# A nanobody against the helix and strand surface of a STAS domain

The surface that this nanobody covers is made of helices, short stretches of strand and the loops between them. It belongs to a STAS domain-containing protein from a Planctomycetota bacterium.

Target sequence: MNVSPVVQQEENGVHIVSFQHDQQGQANADLVLTYFANEFLPGTAGHRRLVIDLTGVLSLNSASLGPLVQKLREMHDLDGHLALTGVTSPALKEIFALTRFDKVFPIYATRAEAIAAVRGPANAK

Starting nanobody: DVQLQASGGGSVQAGGSLRLSCVASQNISDDIRRGWYRQVPGSQRERVALIQGEYIEYAGSVEGRFTISRDNAKNSIYLQMNNLKPEDSAVYYCRATGSDDYWGQGTQVTVSS

In silico complex, binder last:
Amino acid sequence: MNVSPVVQQEENGVHIVSFQHDQQGQANADLVLTYFANEFLPGTAGHRRLVIDLTGVLSLNSASLGPLVQKLREMHDLDGHLALTGVTSPALKEIFALTRFDKVFPIYATRAEAIAAVRGPANAK
Amino acid sequence: DVQLQASGGGSVQAGGSLRLSCVASQNISDDIRRGWYRQVPGSQRERVALIQGEYIEYAGSVEGRFTISRDNAKNSIYLQMNNLKPEDSAVYYCRATGSDDYWGQGTQVTVSS
């Protein structure tokens, strides 16, 4: 069985990255770190509409924050849109506030709101 | 629908400055990406600057010379263009893009040597 912590889905043309949770609703911190360090950028390449759902992620370290900023730049180069959701743990909120990520990334309370924000104007009529 | 009105273009000699303005017909959330693009005839529009939340990015060719800013009380974004060069001559467009995509009408910038 694959031990990757990441769950990838597509909904309404939006690529969604989320993480498997343990019995306490938490994502495995070491596996999340490894994913952001090694797999996140290549694994999400080319998607113009991306939601990252951090539900269950209690904290991130500096090795994970850099790839997030790089993805934001890649999305702008693609004329694409990125949104975050699931930034709910106090430790994660504090890291985002200290790094100004809460002001840099579009962050939404729910996955549905994040998806709506990145869907773009195709089929608007 | 949101309407965007760009203004502030004109003619200036190299080394000069201009300030472009883009007024929106209604308030636009800070989470909506806004920016300035420019186009010369026969070429594709190129991104000059963008702002989304507190994130700001510039094209390499204008970094250090141009500054994008936002004033939500006036429903506006601006582009301060300093040390202008002849290659900055173009029609400049403002844009707001999120779930919908809006463009302003262009404003001409002409920089003479």

Residues are numbered sequentially along each chain, without an antibody numbering scheme. Every structure here is predicted, and every verdict on binding is calculated from those models rather than measured.

In the starting model, the target's helical H76 is surrounded by binder residues R33, R47, L50, Q52, Y55 and E57. Salt bridges join the binder's R33 and R95 to target D79, binder R47 to target D77, and binder E54 to target R100. Each new design makes a single substitution in the best design so far.

## CDR1 and the surrounding loops

D31Q, in CDR1, is favored by the calculation and is carried forward. The original aspartate only grazes the target's P106 and Y108. Glutamine rests against P106 and forms hydrogen bonds with Y108 and the backbone of I107. In this setting, a neutral amide appears to settle more closely against the target loop than the carboxylate does.

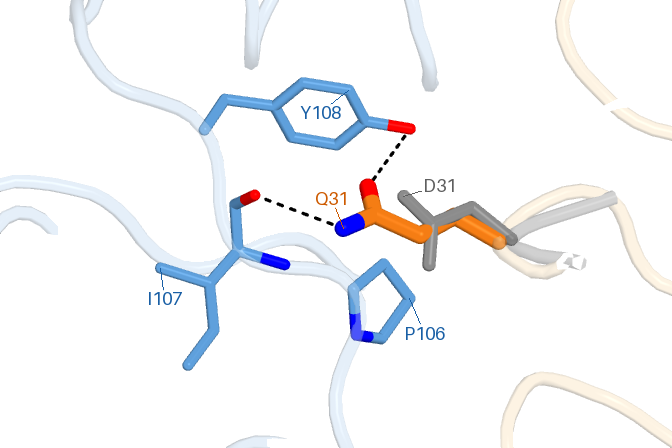
D31Q beside target P106, I107 and Y108, with the old side chain in gray, the new one in orange and the target's residues in blue. These views use one predicted model apiece and draw its polar contacts as dashes; the text goes by what most predictions agree on, which may be fewer bonds.

The calculation disfavors Y55L in CDR2, so tyrosine stays. Its ring lies against the target's L72, H76 and V104, whereas leucine reaches only L72 and H76. Binder E57 gains packing on H76, but this does not make up the difference. Hydrophobicity alone seems insufficient at a site where a broad ring can span neighboring helices.

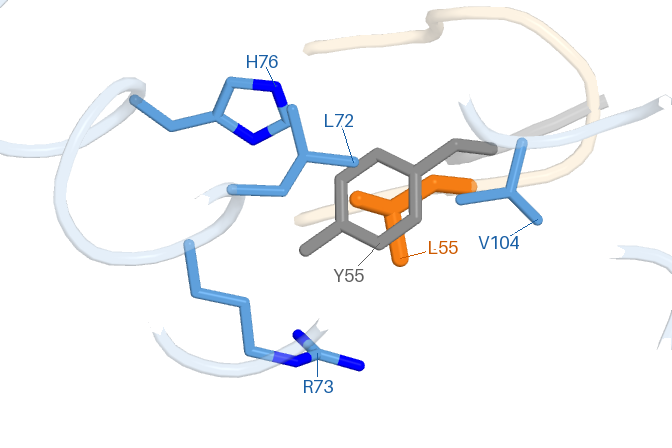
Y55L with target L72, R73, H76 and V104.

S99A, in CDR3, leaves the calculation essentially unchanged and is not adopted. Both residues merely skim the target around A116, A117, G120 and P121, suggesting that the serine hydroxyl contributes little. Some contacts elsewhere lapse without evident cost, including the hydrogen bond from binder E57 to target H76.

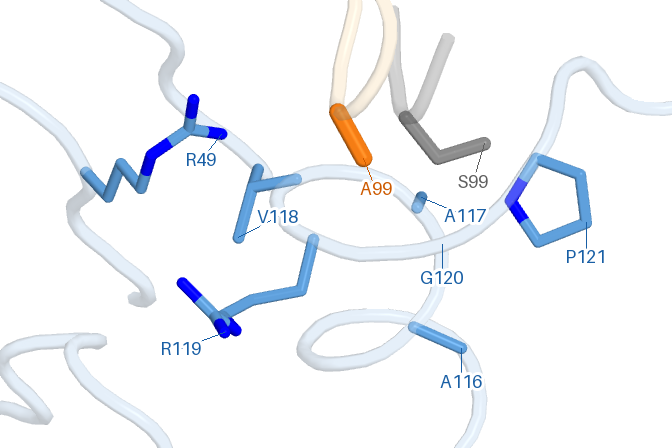
S99A near target A116, A117, G120 and P121.

Shortening a CDR1 side chain with I32V is disfavored, and isoleucine is retained. Neither residue makes a lasting contact with the target, so the interface contacts do not explain the result. An effect on the nanobody's own loop packing is possible.

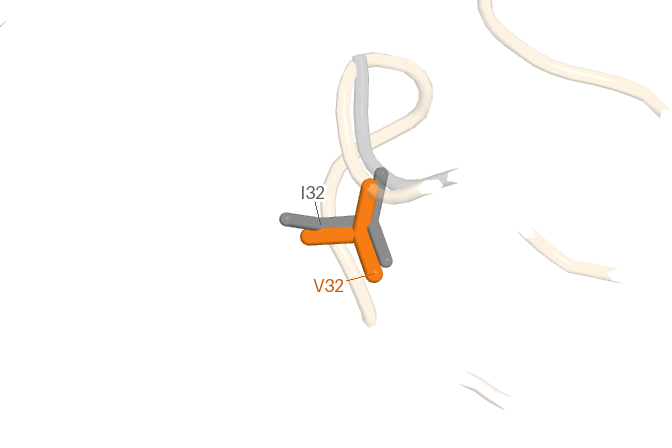
I32V, with no target residue close enough to be drawn.

G98A in CDR3 is strongly disfavored by the calculation and is dropped. Glycine sits lightly against the target's H81, A117 and G120, while alanine brushes G120 and P121. The hydrogen bond from binder Q31 to the backbone of target I107 also disappears. Glycine permits close approaches and backbone angles that other residues resist, so even a methyl group may disturb how this loop sits.

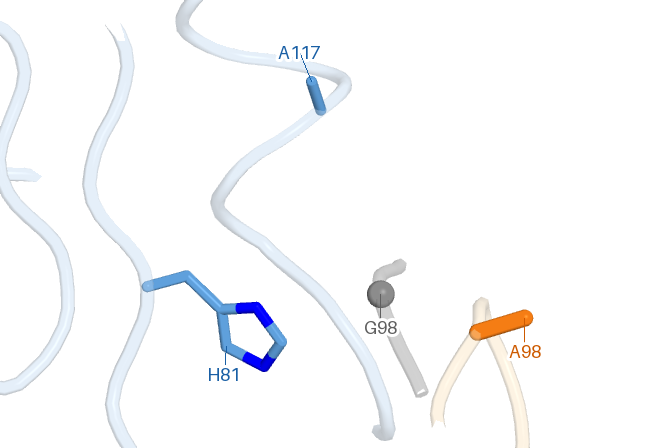
G98A beside target H81 and A117.

## The target segment from K103 to Y108

Q31N is favored and becomes the best design so far. Glutamine's hydrogen bonds to target I107 and Y108 give way to asparagine packing against both P106 and Y108. Elsewhere, the backbone of binder G98 gains a hydrogen bond to target H81, and binder E57 loses its bond to target H76. The shorter amide may let the neighboring CDR3 sit better, so the benefit need not be wholly local.

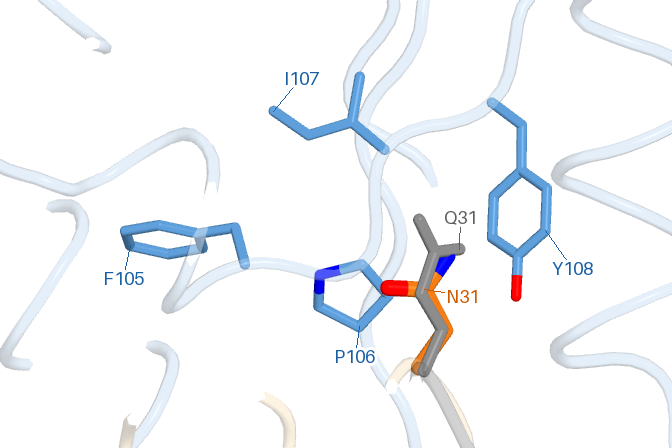
Q31N with target F105, P106, I107 and Y108.

The calculation also favors G53I in CDR2, which is carried forward alongside N31. Glycine scarcely meets the target's K103, but isoleucine packs against K103, F105 and P106. A lysine's hydrocarbon stem, a phenylalanine and a proline offer nonpolar surface, and covering it is the likely source of the gain. Binder E57 also takes over from Q52 as a hydrogen-bond partner of target H76.

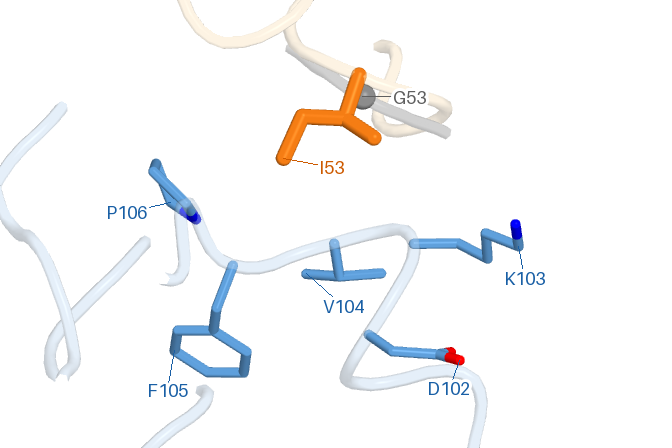
G53I along the target segment from D102 to P106.

## The helical residues H76 and A117

L50G, also in CDR2, is disfavored, so leucine remains. Leucine presses against target H76, whereas glycine has no stable contact with the target. The surrounding binder residues adjust: R33 and Q52 gain hydrogen bonds to H76 and E57 packs against it, while R47 loses its packing there. These new contacts apparently cannot replace the nonpolar support that leucine gives the histidine.

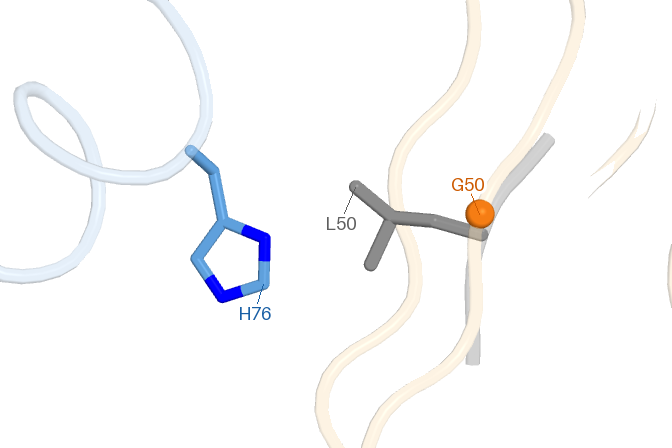
L50G beside target H76.

In CDR3, S99L is strongly disfavored and is discarded. In the best design so far, S99 now forms a backbone-to-backbone hydrogen bond with target A117. Leucine replaces that bond with packing on A117, and binder T97 loses both its hydrogen bond and its packing with target H81. The bulky side chain probably pushes the loop out of position.

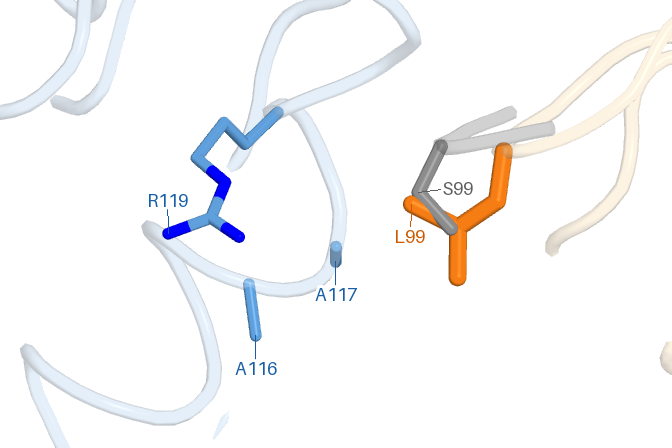
S99L near target A116, A117 and R119.

S99A, now made in the presence of N31 and I53, again makes no appreciable difference, and serine is kept. Alanine preserves the backbone hydrogen bond to target A117. Taken with the leucine result, this suggests that position 99 contributes through its main chain and needs a side chain small enough to stay out of the way.

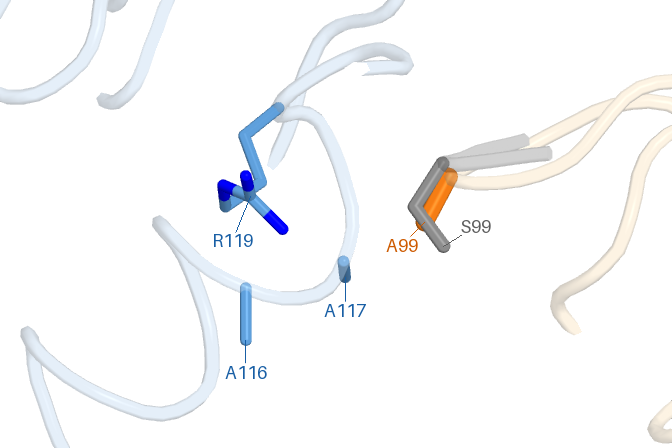
S99A near target A116, A117 and R119.

## The charged loop residues R100 and D79

The calculation strongly disfavors the CDR2 charge reversal E54R, and glutamate stays. Arginine keeps the packing and backbone hydrogen bond with target K103 but loses the salt bridge to target R100. Hydrogen bonds from binder E57 to target H76 and binder T97 to target H81 also go, while binder Q52 gains one to H76. A positive side chain is plausibly a poor match for this basic patch.

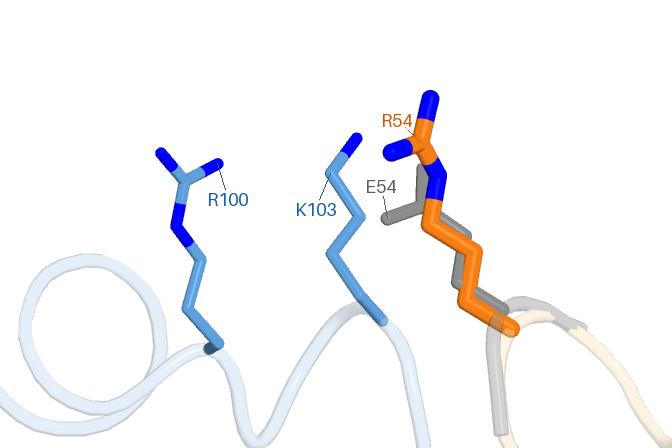
E54R with target R100 and K103.

R95K in CDR3 is strongly disfavored as well and is not retained. Lysine still forms the salt bridge to target D79, so charge alone does not account for the result. Among the changes elsewhere, binder R47 loses its packing on target H76, and binder E57 and T97 lose their hydrogen bonds to the target. Arginine's longer reach and flat guanidinium group may maintain a geometry that lysine cannot.

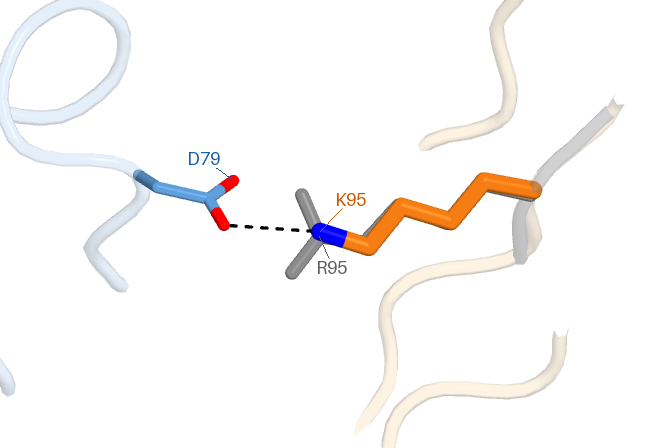
R95K beside target D79.

With E54D the calculation is indifferent, and the best design so far keeps glutamate. Aspartate retains the salt bridge to target R100, along with the packing and backbone hydrogen bond at K103. The site seems to tolerate a shorter side chain provided that the negative charge remains.

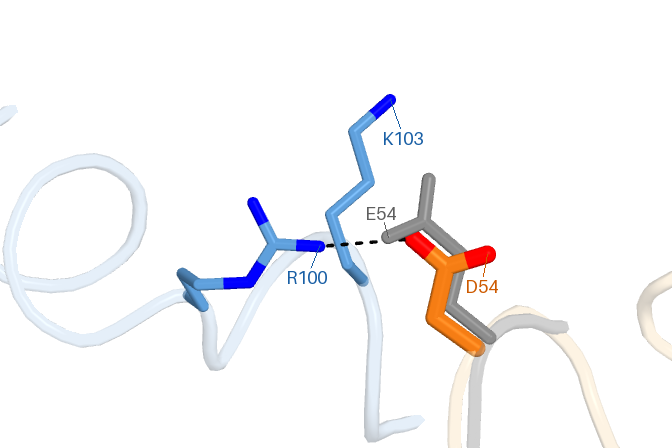
E54D with target R100 and K103.

## Where CDR1 and CDR2 meet the target

N31D, which restores the starting residue, is neither favored nor disfavored, so asparagine stays. In the current model, N31 lies against target P106 and hydrogen-bonds to Y108, and aspartate keeps only the hydrogen bond. This qualifies the earlier gains at position 31, because the amide's advantage appears to depend on its surroundings. It may matter less now that binder I53 also covers P106.

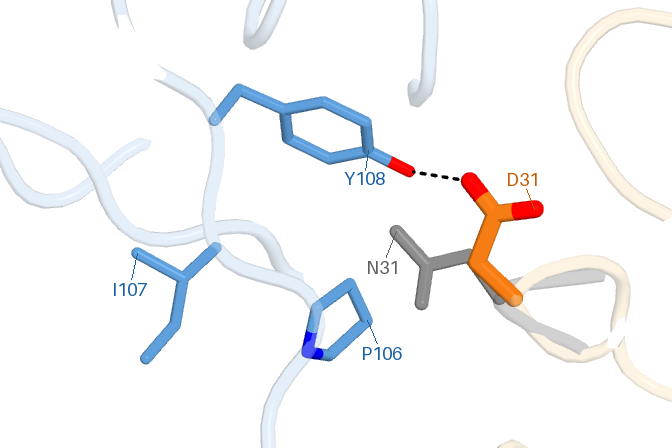
N31D beside target P106, I107 and Y108.

E54Y is strongly disfavored by the calculation and is set aside. The prediction yields no reliable placement of this nanobody on the target, so no contacts can be assigned to tyrosine. Losing glutamate's salt bridge to target R100 and adding a bulky ring could both contribute.

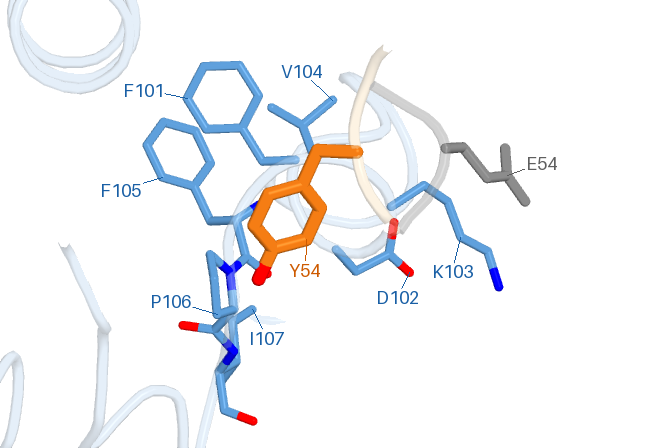
E54Y laid onto the earlier design's pose, with the target segment from F101 to I107.

The calculation weighs heavily against E54N too, and glutamate is retained. Asparagine holds on to target K103 through packing and the backbone hydrogen bond, but it has no salt bridge to R100. The hydrogen bonds at target H76 and H81 shift just as they do with arginine. Because asparagine is close in size to the tolerated aspartate, this comparison points most clearly to charge as the deciding property.

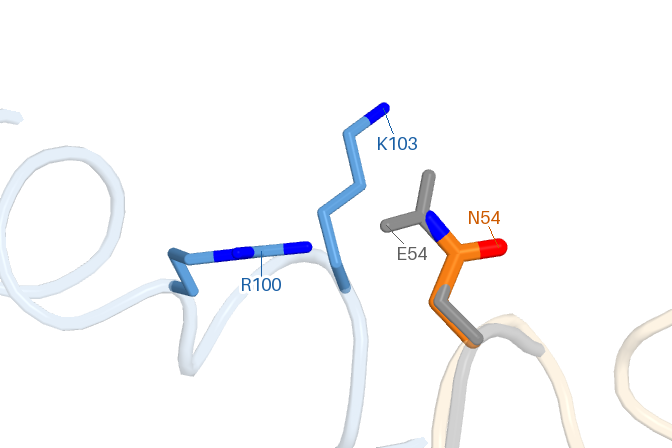
E54N with target R100 and K103.

R33F in CDR1 is strongly disfavored, leaving arginine in place. Arginine lies along target H76, forms a salt bridge with D79 and donates a hydrogen bond to the backbone of G80. Phenylalanine can supply neither polar interaction, which is a plausible cause, although the modelled complex is too uncertain to show what the ring does.

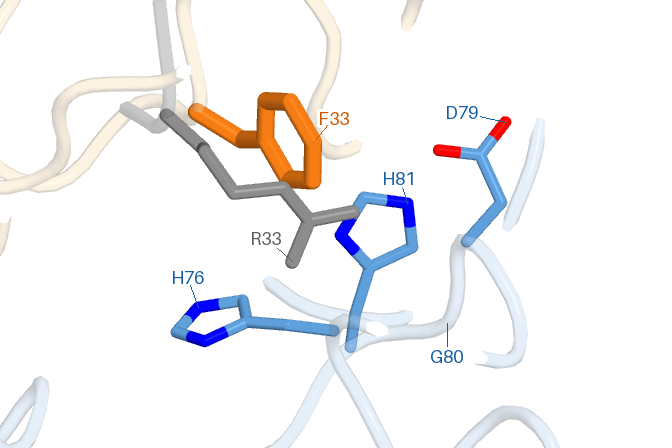
R33F with target H76, D79, G80 and H81.

The calculation strongly disfavors Y55N, and the substitution is not kept. Tyrosine here packs against target H76 and V104, while asparagine makes only glancing contact with L72, H76 and K103. Binder E57 is no longer close to the like charge of target D77, but any relief is evidently outweighed. Both leucine and asparagine lose V104, and the small polar residue also gives up its packing on H76, which supports a role for tyrosine's broad ring.

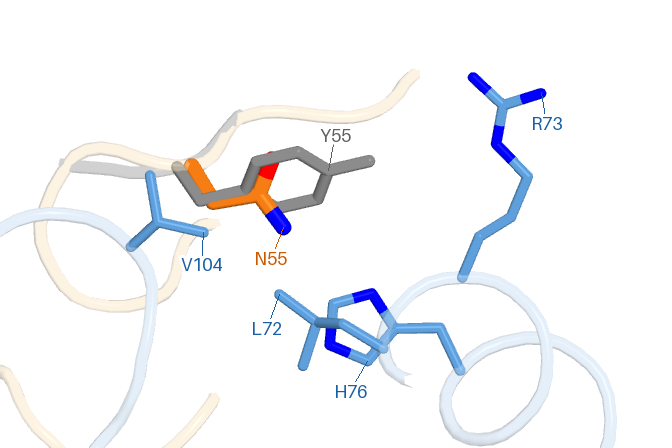
Y55N with target L72, R73, H76 and V104.

## The interface as a whole

The best design overall differs from the start by D31N, reached by way of glutamine, and G53I. The calculation strongly favors it over the starting nanobody, and its interface is predicted with confidence.

Final nanobody: DVQLQASGGGSVQAGGSLRLSCVASQNISDNIRRGWYRQVPGSQRERVALIQIEYIEYAGSVEGRFTISRDNAKNSIYLQMNNLKPEDSAVYYCRATGSDDYWGQGTQVTVSS

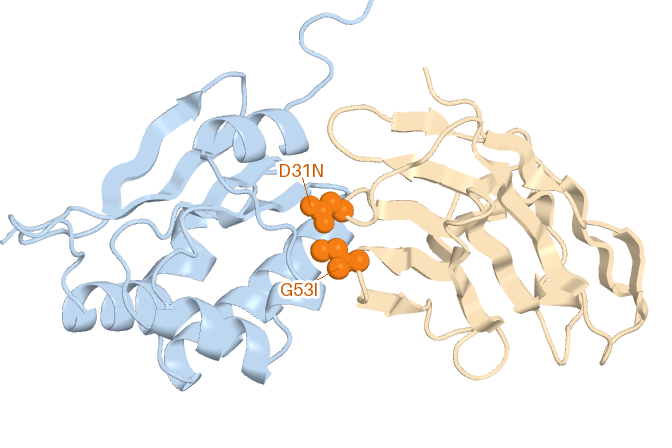
The whole final complex, with the target in pale blue, the binder in pale orange and the side chains that differ from the start as orange spheres.

The predictions favor a binder that covers this target's nonpolar surface: isoleucine at 53 against target K103, F105 and P106, leucine at 50 against H76, and tyrosine at 55 spanning H76 and V104. Around that packing, they favor matched charges. Binder position 54 calls for an acid, either glutamate or aspartate, opposite target R100, and positions 33 and 95 call for arginine opposite target D79.

Where CDR3 approaches target H81 and A117 with its backbone, the models prefer small residues, with glycine at 98 and serine or alanine at 99. Asparagine suits binder position 31, although aspartate does about as well once I53 is present. The changes to avoid, all predicted to weaken binding, are added bulk at 98 or 99, smaller side chains at 32, 50 or 55, loss of the negative charge at 54, phenylalanine at 33, and even the charge-preserving lysine at 95.